# Substitutions in a minibinder against aldose 1-epimerase

The target was aldose 1-epimerase from Pseudomonadota.

Target sequence: MSNAALRLDVLPHLGGGIARFDWRGDHGALVPVFRRCEHPDTATDPNALACYPLLPYSNRIGNGRFELDGRRIVVPRNRRDEPLPIHGDGWLAPWQVDDATDTTLQLSLDRASGAPYAFRAIQSFALDDTTLSIALTIENTGRARLPFGLGLHPFLVRDDATELAAAAGGLWLSGADFLPVRHVSVPPAWQFGVAYPLPATLVNHAFTGWGGHATVSWPRRGLLLTIAADADSYVLYTPPGEPFFCFEPVDHPINAVNLPGGAAAHGMTLLAPGERLARRFAFTVERSDARIDAAAREGRRRRG

Starting binder sequence: MKKRIYFESGIRLFKDPEDGKYYLKYIHTEFDEDGNEEKFVFPIGYRKEPLTDEEIEEAVAEYEEVFENE

Backbone model:
């Protein structure tokens, strides 16, 4: 898929995920916005992608189970290298191409025999001017009312000047098993209410009370990315020394099904059989002036 | 644990022999009125080279600040 400003490569057979999302610079040079999949023709692990869908839930489910209305619901492990079920099944499945143009793509997935989750999902991709729009839709085709959640897992380019702005009300600290242990106020070191450098430490936590708008700036590249989502949480993942980080817009925090008050209290949607959920995401690329970006940073200090 | 009255913190550095990386963990222990303790482990870094004392101090301060505000 491409237009005058953007190129998007999607792998329907590998989670319906994105292999490439590039900006067309002046003179037609392609500049990666997401980390590119290096070997798209031979890739078999969705973690090599530039982005994948998160459905019918995001991240890990503690103990591989939860309770709903006095029923115990068991969610099986979905990867050999993960001790817990993670990200649902959408990222691991092949998707059917329903329709494609130069600037639009629709994928569908039918998981009629899945347990506990049976569902039908749609991914819709559109390029318009400098914006990539993604819509996720899911229908509960199972027999039981279950909590559903939607999100995206983009891998963003990182350099030593990359900054994030993504205001949050708080976060769930994740322990050694990457499950939430405590909800806390946002500390000064992770104060993304204004454009702020990415942590040098490993951060892998769900931020809550997000307004659904974020920016990523790359002053060395002269680029700005605006992320808009109808979601009020994000997971920030900053693996040290890697040329990427993950900013995952999600409608629920990690392990929401097991948090105090239950899944619906934490942003998941309880869908009866036949009910549907949809979420929209937009990624807008702009050129930025390095002098303007430098002035915006002047009033801020790294805390130590 | 009902009510925390104080906490202790520390850093542990471990070189994994299988991948050769240095793993840094922040250890946070809380104590309640009855003398019960609860220990939390936060993985906060890994890299090919050992961290400097300054990098360790910065990482410790970052996480201690989280708990000082709570």
């Amino acid at each position: 898929m491409s237009n005058a400003a953007l190129r998007l490569d999607v792998l329907p057979h590998l989670g319906g995920g994105i292999a490439r999302f590039d900006w067309r610079g002046d003179h037609g040079a392609l500049v990666p916005v997401f980390r590119r999949c290096e070997h798209p023709d031979t890739a078999t692990d969705p973690n090599a992608l530039a982005c994948y869908p998160l459905l019918p839930y995001s991240n890990r489910i503690g103990n591989g189970r939860f309770e709903l209305d006095g029923r115990r619901i068991v969610v099986p492990r979905n990867r050999r290298d993960e001790p817990l079920p993670i990200h649902g099944d959408g990222w691991l499945a092949p998707w059917q191409v329903d329709d494609a143009t130069d600037t639009t793509l629709q994928l569908s997935l039918d998981r009629a025999s899945g347990a506990p989750y049976a569902f039908r999902a749609i991914q819709s991709f559109a390029l318009d001017d400098t914006t990539l729009s993604i819509a996720l839709t899911i229908e509960n085709t199972g027999r039981a009312r279950l909590p559903f959640g939607l999100g995206l897992h983009p891998f963003l380019v990182r350099d030593d000047a990359t900054e994030l702005a993504a205001a949050a009300g708080g976060l769930w600290l994740s322990g050694a098993d990457f499950l939430p242990v405590r909800h806390v106020s946002v500390p000064p070191a992770w104060q993304f209410g204004v454009a702020y450098p990415l942590p040098a430490t490993l951060v892998n936590h769900a931020f809550t009370g997000w307004g659904g708008h974020a920016t990523v700036s790359w002053p060395r590249r002269g680029l700005l990315l605006t992320i808009a989502a109808d979601a009020d949480s994000y997971v920030l993942y900053t693996p040290p020394g890697e040329p990427f980080f993950c900013f995952e817009p999600v409608d629920h925090p990690i392990n929401a099904v097991n948090l105090p008050g239950g899944a619906a209290a934490h942003g998941m949607t309880l869908l009866a059989p036949g009910e549907r959920l949809a979420r929209r995401f937009a990624f807008t690329v702009e050129r930025s002036d390095a002098r303007i970006d430098a002035a915006a940073r002047e009033g801020r200090r790294r805390r130590g | 644990m009902k009510k925390r009255i104080y906490f202790e913190s520390g850093i542990r550095l471990f070189k994994d022999p299988e991948d050769g990386k240095y793993y840094l963990k922040y250890i946070h222990t809380e104590f309640d009125e009855d003398g019960n303790e609860e220990k939390f482990v936060f993985p906060i870094g890994y890299r090919k080279e050992p961290l400097t004392d300054e990098e360790i101090e910065e990482a410790v301060a970052e996480y201690e600040e989280v708990f000082e505000n709570e």

Every structure and every effect on binding reported here came from computation, not from experiment.

Variant 1. F42K was predicted to be strongly unfavorable for binding. In the starting design, F42 sat on the binder's third strand and packed against the target's L173, S174, G175 and V181. With lysine there, the binder could not be placed on the target with confidence. This largely nonpolar patch probably needed the broad face of the ring and offered nothing to offset a buried charge. The starting sequence remained the working design.

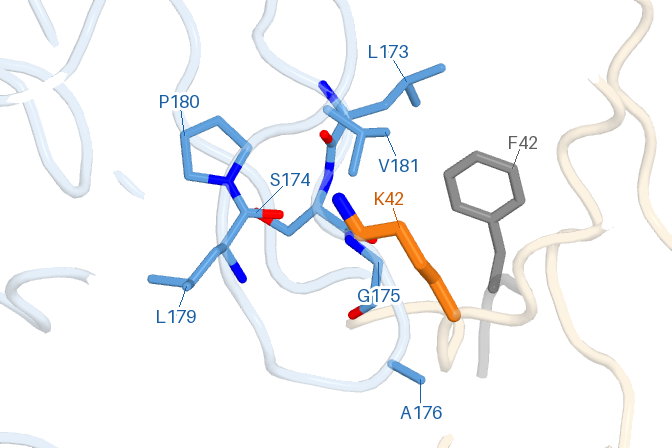
F42K laid onto the earlier design's pose near target L173, S174, G175 and V181, with the old side chain in gray, the new one in orange and target residues in blue. Here and below, any dashes link polar atoms that lie close in one sampled model; a bond that most other predictions lack is treated as absent in the text.

Variant 2. The next substitution was E30S, and its predicted consequence was that binding worsened. E30, on the binder's second strand, had formed a salt bridge with the target's R182, and the variant gave no reliable pose. Serine is short and uncharged, so it could not have replaced that pairing. The binder's own R4 also lay near R182, and removing the acid may have left their repulsion uncompensated. E30 was retained.

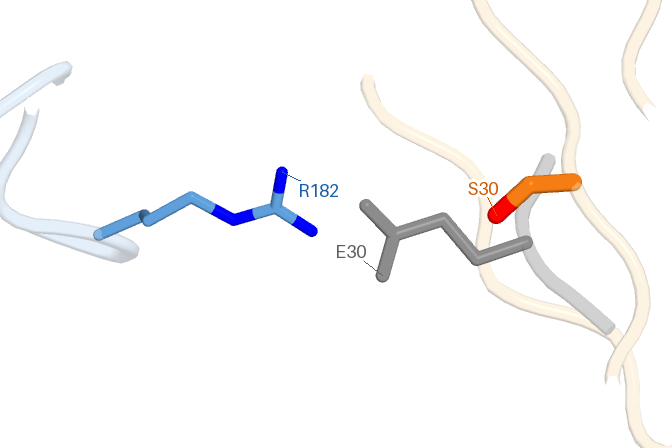
E30S, shown with target R182.

Variant 3. In the presence of E30M and P43K, modelled binding appeared greatly diminished. Methionine removed the charge that had paired with the target's R182, while lysine put a charge on the third strand, where P43 had rested against the target's A176 and F178. No dependable pose emerged. Either change could have been harmful, and their effects could not be separated. Neither was kept.

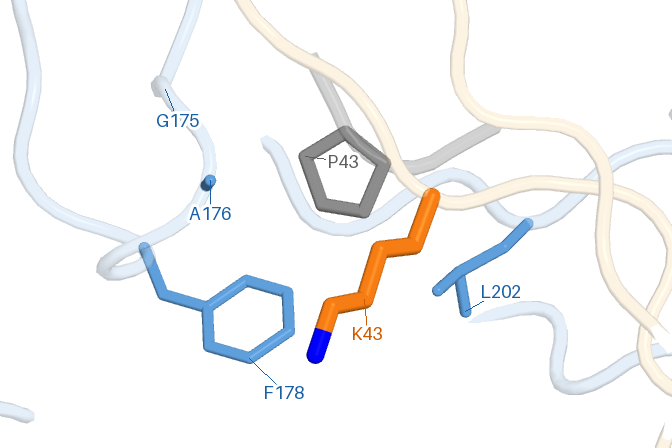
P43K, shown with target G175, A176, F178 and L202.

Variant 4. I'd call E58Q neutral for predicted binding. This position on the binder's helix made no lasting contact with the target as either glutamate or glutamine, which probably explained why its charge mattered little. Elsewhere, binder F40 gained packing against target R182, and binder E62 lost its hydrogen bond to target W190, with no clear net effect. The working design was unchanged.

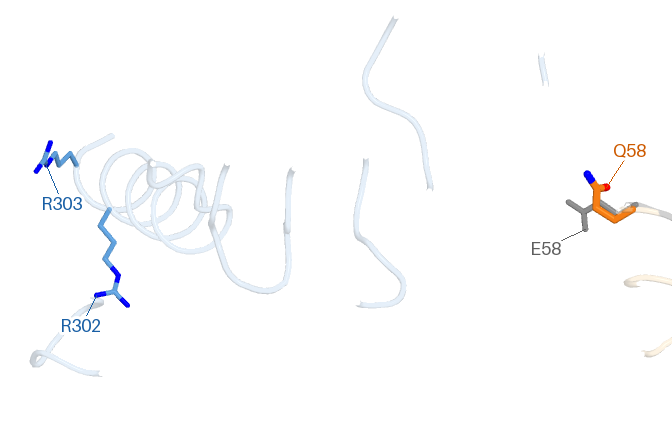
E58Q, shown with target R302 and R303.

Variant 5. E62K and E70V were compared together with the working design, and the computed outcome was strongly negative for binding. E62, on the helix, had packed against the target's A189 and W190 and hydrogen-bonded to W190 and T201. E70, at the binder's C-terminus, had lain against target V184. The variant had no trustworthy pose. Lysine cannot accept hydrogen bonds through its charged tip as glutamate does, which made E62K a plausible cause, although E70V could have contributed. Both were discarded.

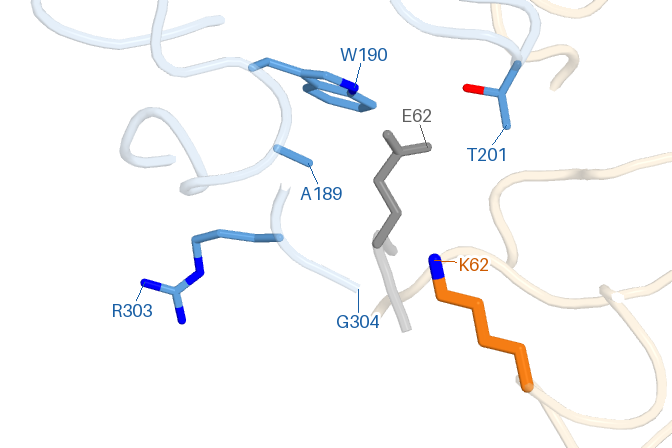
E62K laid onto the earlier design's pose, with target A189, W190 and T201.

Variant 6. What H28R did, basically, was leave predicted binding as it was. H28, on the second strand, had only grazed the target's R182, and arginine found no consistent partner, so there seemed to be little to lose here. Binder E38 gained a salt bridge with R182, F40 packed against the same arginine, and N69 formed a backbone hydrogen bond with target S185. These additions brought no clear advantage, and H28 stayed.

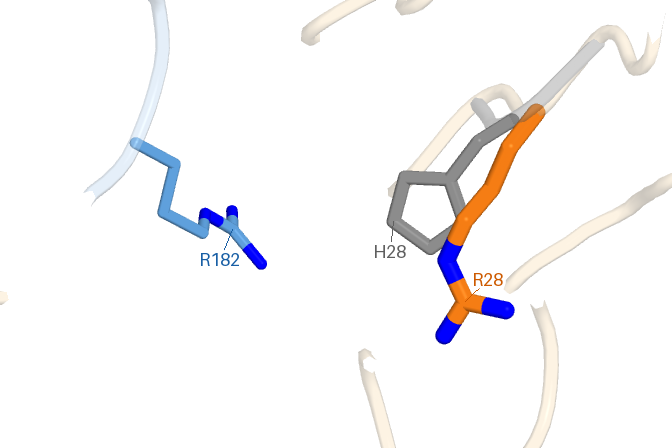
H28R, shown with target R182.

Variant 7. P43I was predicted to be strongly favorable for binding. Proline had packed against the target's A176 and F178, whereas isoleucine packed against A176 and L202, bridging two target loops. Isoleucine is hydrophobic and, unlike proline, well suited to a strand. That may have mattered because its neighbors, V41 and I44, made backbone hydrogen bonds with A176 and L202, respectively. Binder E62 also gained packing against target T201, while V41 lost its packing against A176. This variant became the working design.

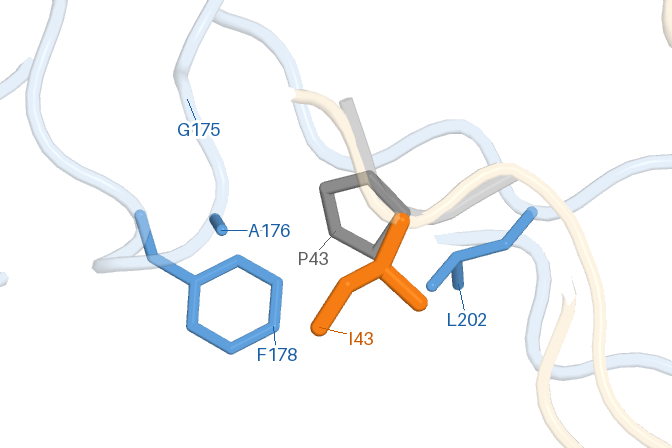
P43I, shown with target G175, A176, F178 and L202.

Variant 8. The next substitution was G45N, and its predicted consequence was that binding worsened sharply. G45, on the third strand, had only brushed the target's L202 and P240, yet asparagine left the complex without a convincing pose. A residue with little contact can still matter by being small. Glycine may have let the strand lie close to the target, or allowed a backbone shape that asparagine did not. G45 was kept.

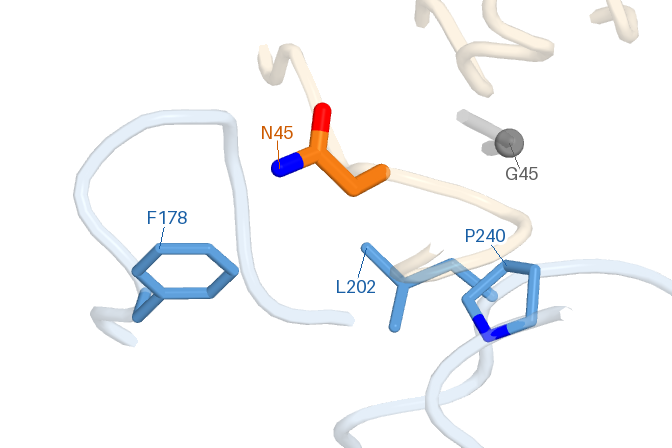
G45N laid onto the earlier design's pose, with target F178, L202 and P240.

Variant 9. With Y46L and E62L present, modelled binding appeared much diminished. In the working design, Y46 on the third strand packed against the target's L202 and P240, and E62 both packed against and hydrogen-bonded to the target's W190 and T201. The double variant could not be positioned reliably. Leucine could in principle supply nonpolar contact at either site, but not the side-chain hydrogen bonds of E62. That loss was a reasonable suspect, though the pair did not isolate it. Neither substitution was carried forward.

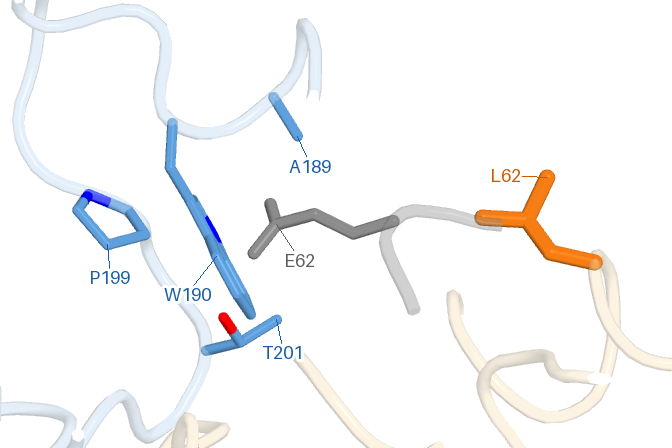
E62L laid onto the earlier design's pose, with target A189, W190, P199 and T201.

Variant 10. I'd call Y46I neutral for predicted binding. Isoleucine kept the tyrosine's contact with target L202 but lost the one with P240. Binder R47 took up packing against P240, while V41 and I43 gained packing against the target's A176 and F178, respectively. The aromatic ring thus seemed dispensable, perhaps because nearby residues compensated. This also pointed further toward E62L as the problem in variant 9, although isoleucine and leucine are not interchangeable. The working design still carried Y46.

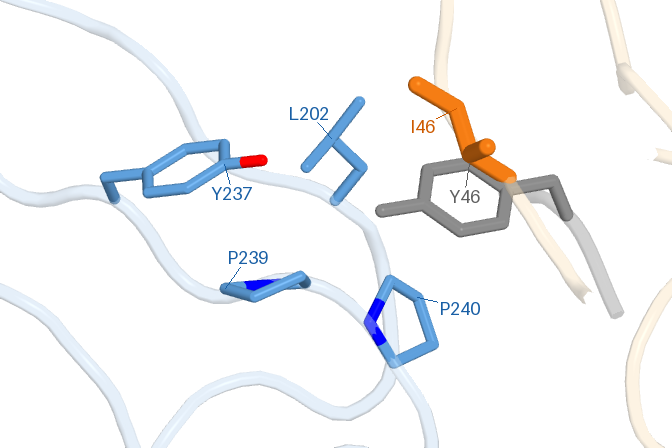
Y46I, shown with target L202, Y237, P239 and P240.

Variant 11. Y46Q and E55Q were compared together with the working design, and the computed outcome was positive for binding. Glutamine at position 46 gave up the packing against target L202 and P240 and instead hydrogen-bonded to target Y237, whose hydroxyl is a natural partner for an amide. Position 55, on the helix, had no regular target contact before or after. Binder R47 gained packing against P240, K48 formed a salt bridge with target E242, and V41 regained packing against A176, while E65 lost a hydrogen bond to the backbone of target A189. The new contacts around position 46 offered the more direct explanation, but an indirect effect of E55Q could not be excluded. Both substitutions entered the working design.

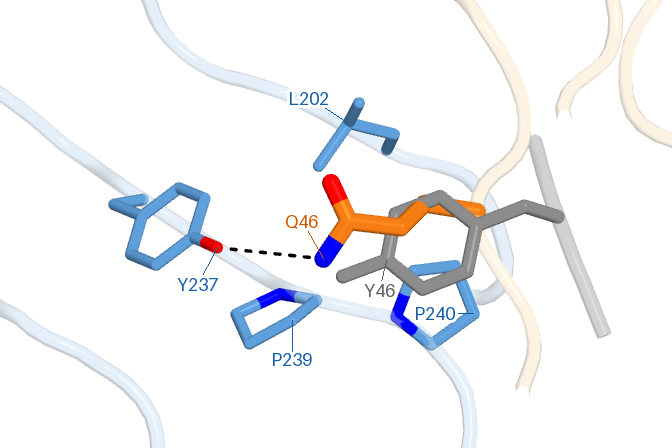
Y46Q, shown with target L202, Y237, P239 and P240.

Variant 12. What I44H and F67L did, basically, was greatly reduce predicted binding. I44 had tied the third strand to the target's L202 through a backbone hydrogen bond, and F67, near the end of the helix, had packed against target L173. No credible pose was found. Histidine has the same backbone groups as isoleucine, so any harm from it was probably indirect, perhaps through the way the strand sat. The smaller leucine may also have covered L173 less well. The two effects could not be told apart, and both substitutions were dropped.

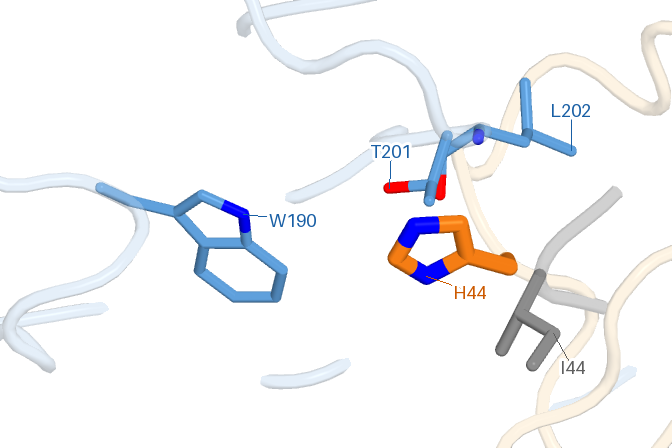
I44H laid onto the earlier design's pose, with target W190, T201 and L202.

Variant 13. A59R with E62L was predicted to be strongly unfavorable for binding. Here the modelled complex showed what had changed. Arginine at helix position 59 packed against target T201, as alanine had. L62 packed against the target's P187 and W190, but the hydrogen bonds to W190 and T201 were gone. The third strand and the loop after it also lost the I44 backbone bond to target L202, the R47 packing against P240 and the K48 salt bridge with E242. New packing of binder Y63 against L173 and V66 against V184 apparently did not compensate. The missing hydrogen bonds, the bulk of arginine or both may have shifted the binder. Neither change was kept.

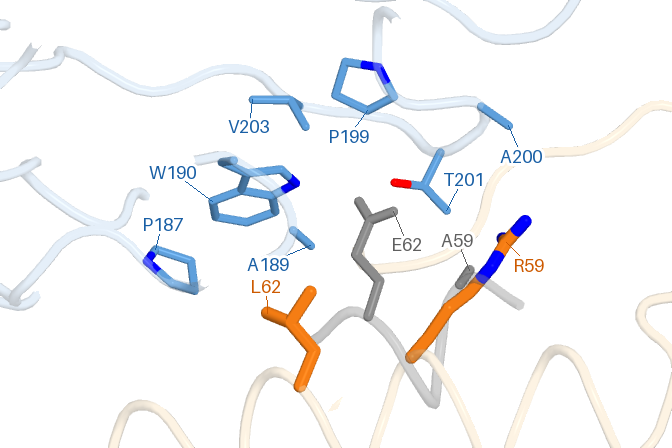
E62L and A59R, shown with target P187, A189, W190 and T201.

Variant 14. The next substitution was I43E, and its predicted consequence was that binding worsened greatly. Isoleucine had packed against the target's A176 and L202, and with glutamate the binder's placement became uncertain. A carboxylate is costly to remove from water, and these nonpolar side chains could give it no partner. Together with the gain from P43I and the loss in the variant containing P43K, this suggested that the site preferred a hydrophobic residue to a charge. I43 remained.

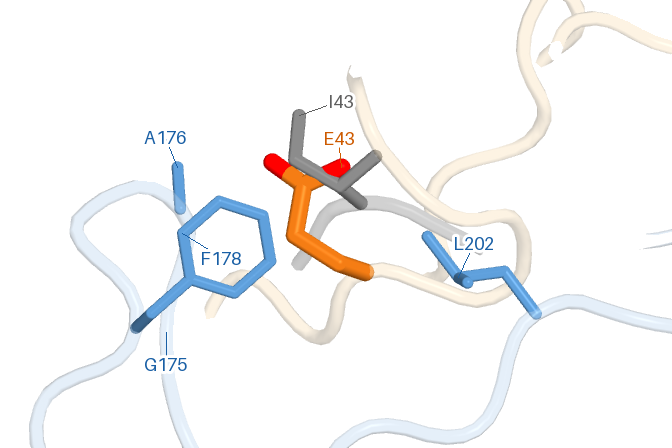
I43E laid onto the earlier design's pose, with target G175, A176, F178 and L202.

Variant 15. In the presence of V41E, modelled binding appeared enhanced. Valine, on the third strand, had packed against target A176 and formed a backbone-to-backbone hydrogen bond with it. Glutamate kept the hydrogen bond, lost the packing and gained no new partner, so the contacts did not explain the improvement. They did suggest that the backbone mattered more here than a hydrophobic side chain. V41E joined the working design.

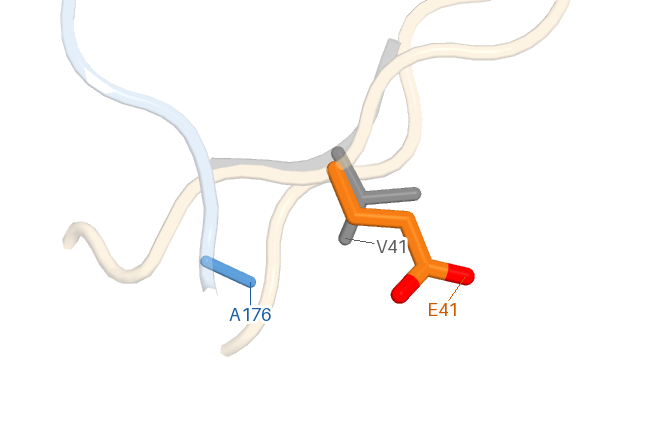
V41E, shown with target A176.

The best design overall carried V41E, P43I, Y46Q and E55Q. It was predicted to bind far better than the starting design, and its interface was modelled with confidence.

Final binder sequence: MKKRIYFESGIRLFKDPEDGKYYLKYIHTEFDEDGNEEKFEFIIGQRKEPLTDEQIEEAVAEYEEVFENE

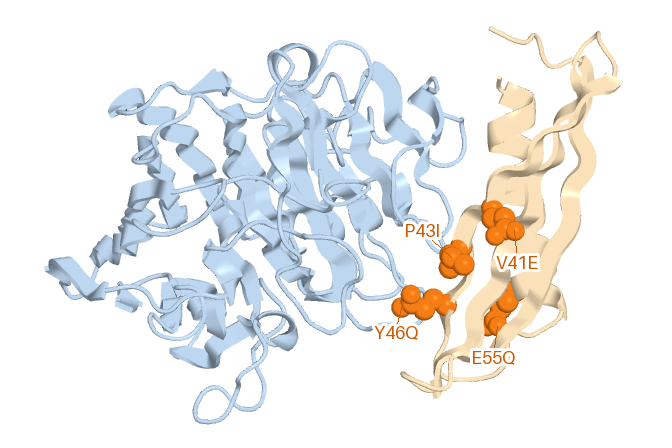
The whole final complex, with the target in pale blue, the binder in pale orange and the side chains that differ from the start as orange spheres.

Taken together, the predictions favored a binder whose third strand made backbone hydrogen bonds from positions 41 and 44 to the target's A176 and L202. Between those bonds, they favored phenylalanine at 42 against target L173, S174 and G175, and isoleucine at 43, which in the final design touched target A176, F178 and L202. Glycine was preferred to asparagine at 45. Polar side chains suited the flanks, with glutamate at 41, an acid at 30 for target R182, and glutamine at 46 for target Y237, accompanied by K48 pairing with target E242.

On the helix, the favored designs kept E62 hydrogen-bonded to target W190 and T201, with Y63, V66 and F67 covering the nonpolar surface formed by target L173, P187 and W190. Every variant that replaced E62 fared much worse, though each carried a second substitution. The predictions argued most directly against a charged residue at 42 or 43, a larger residue at 45 and the loss of the acid at 30. More tentatively, they argued against giving up the hydrogen bonds at 62.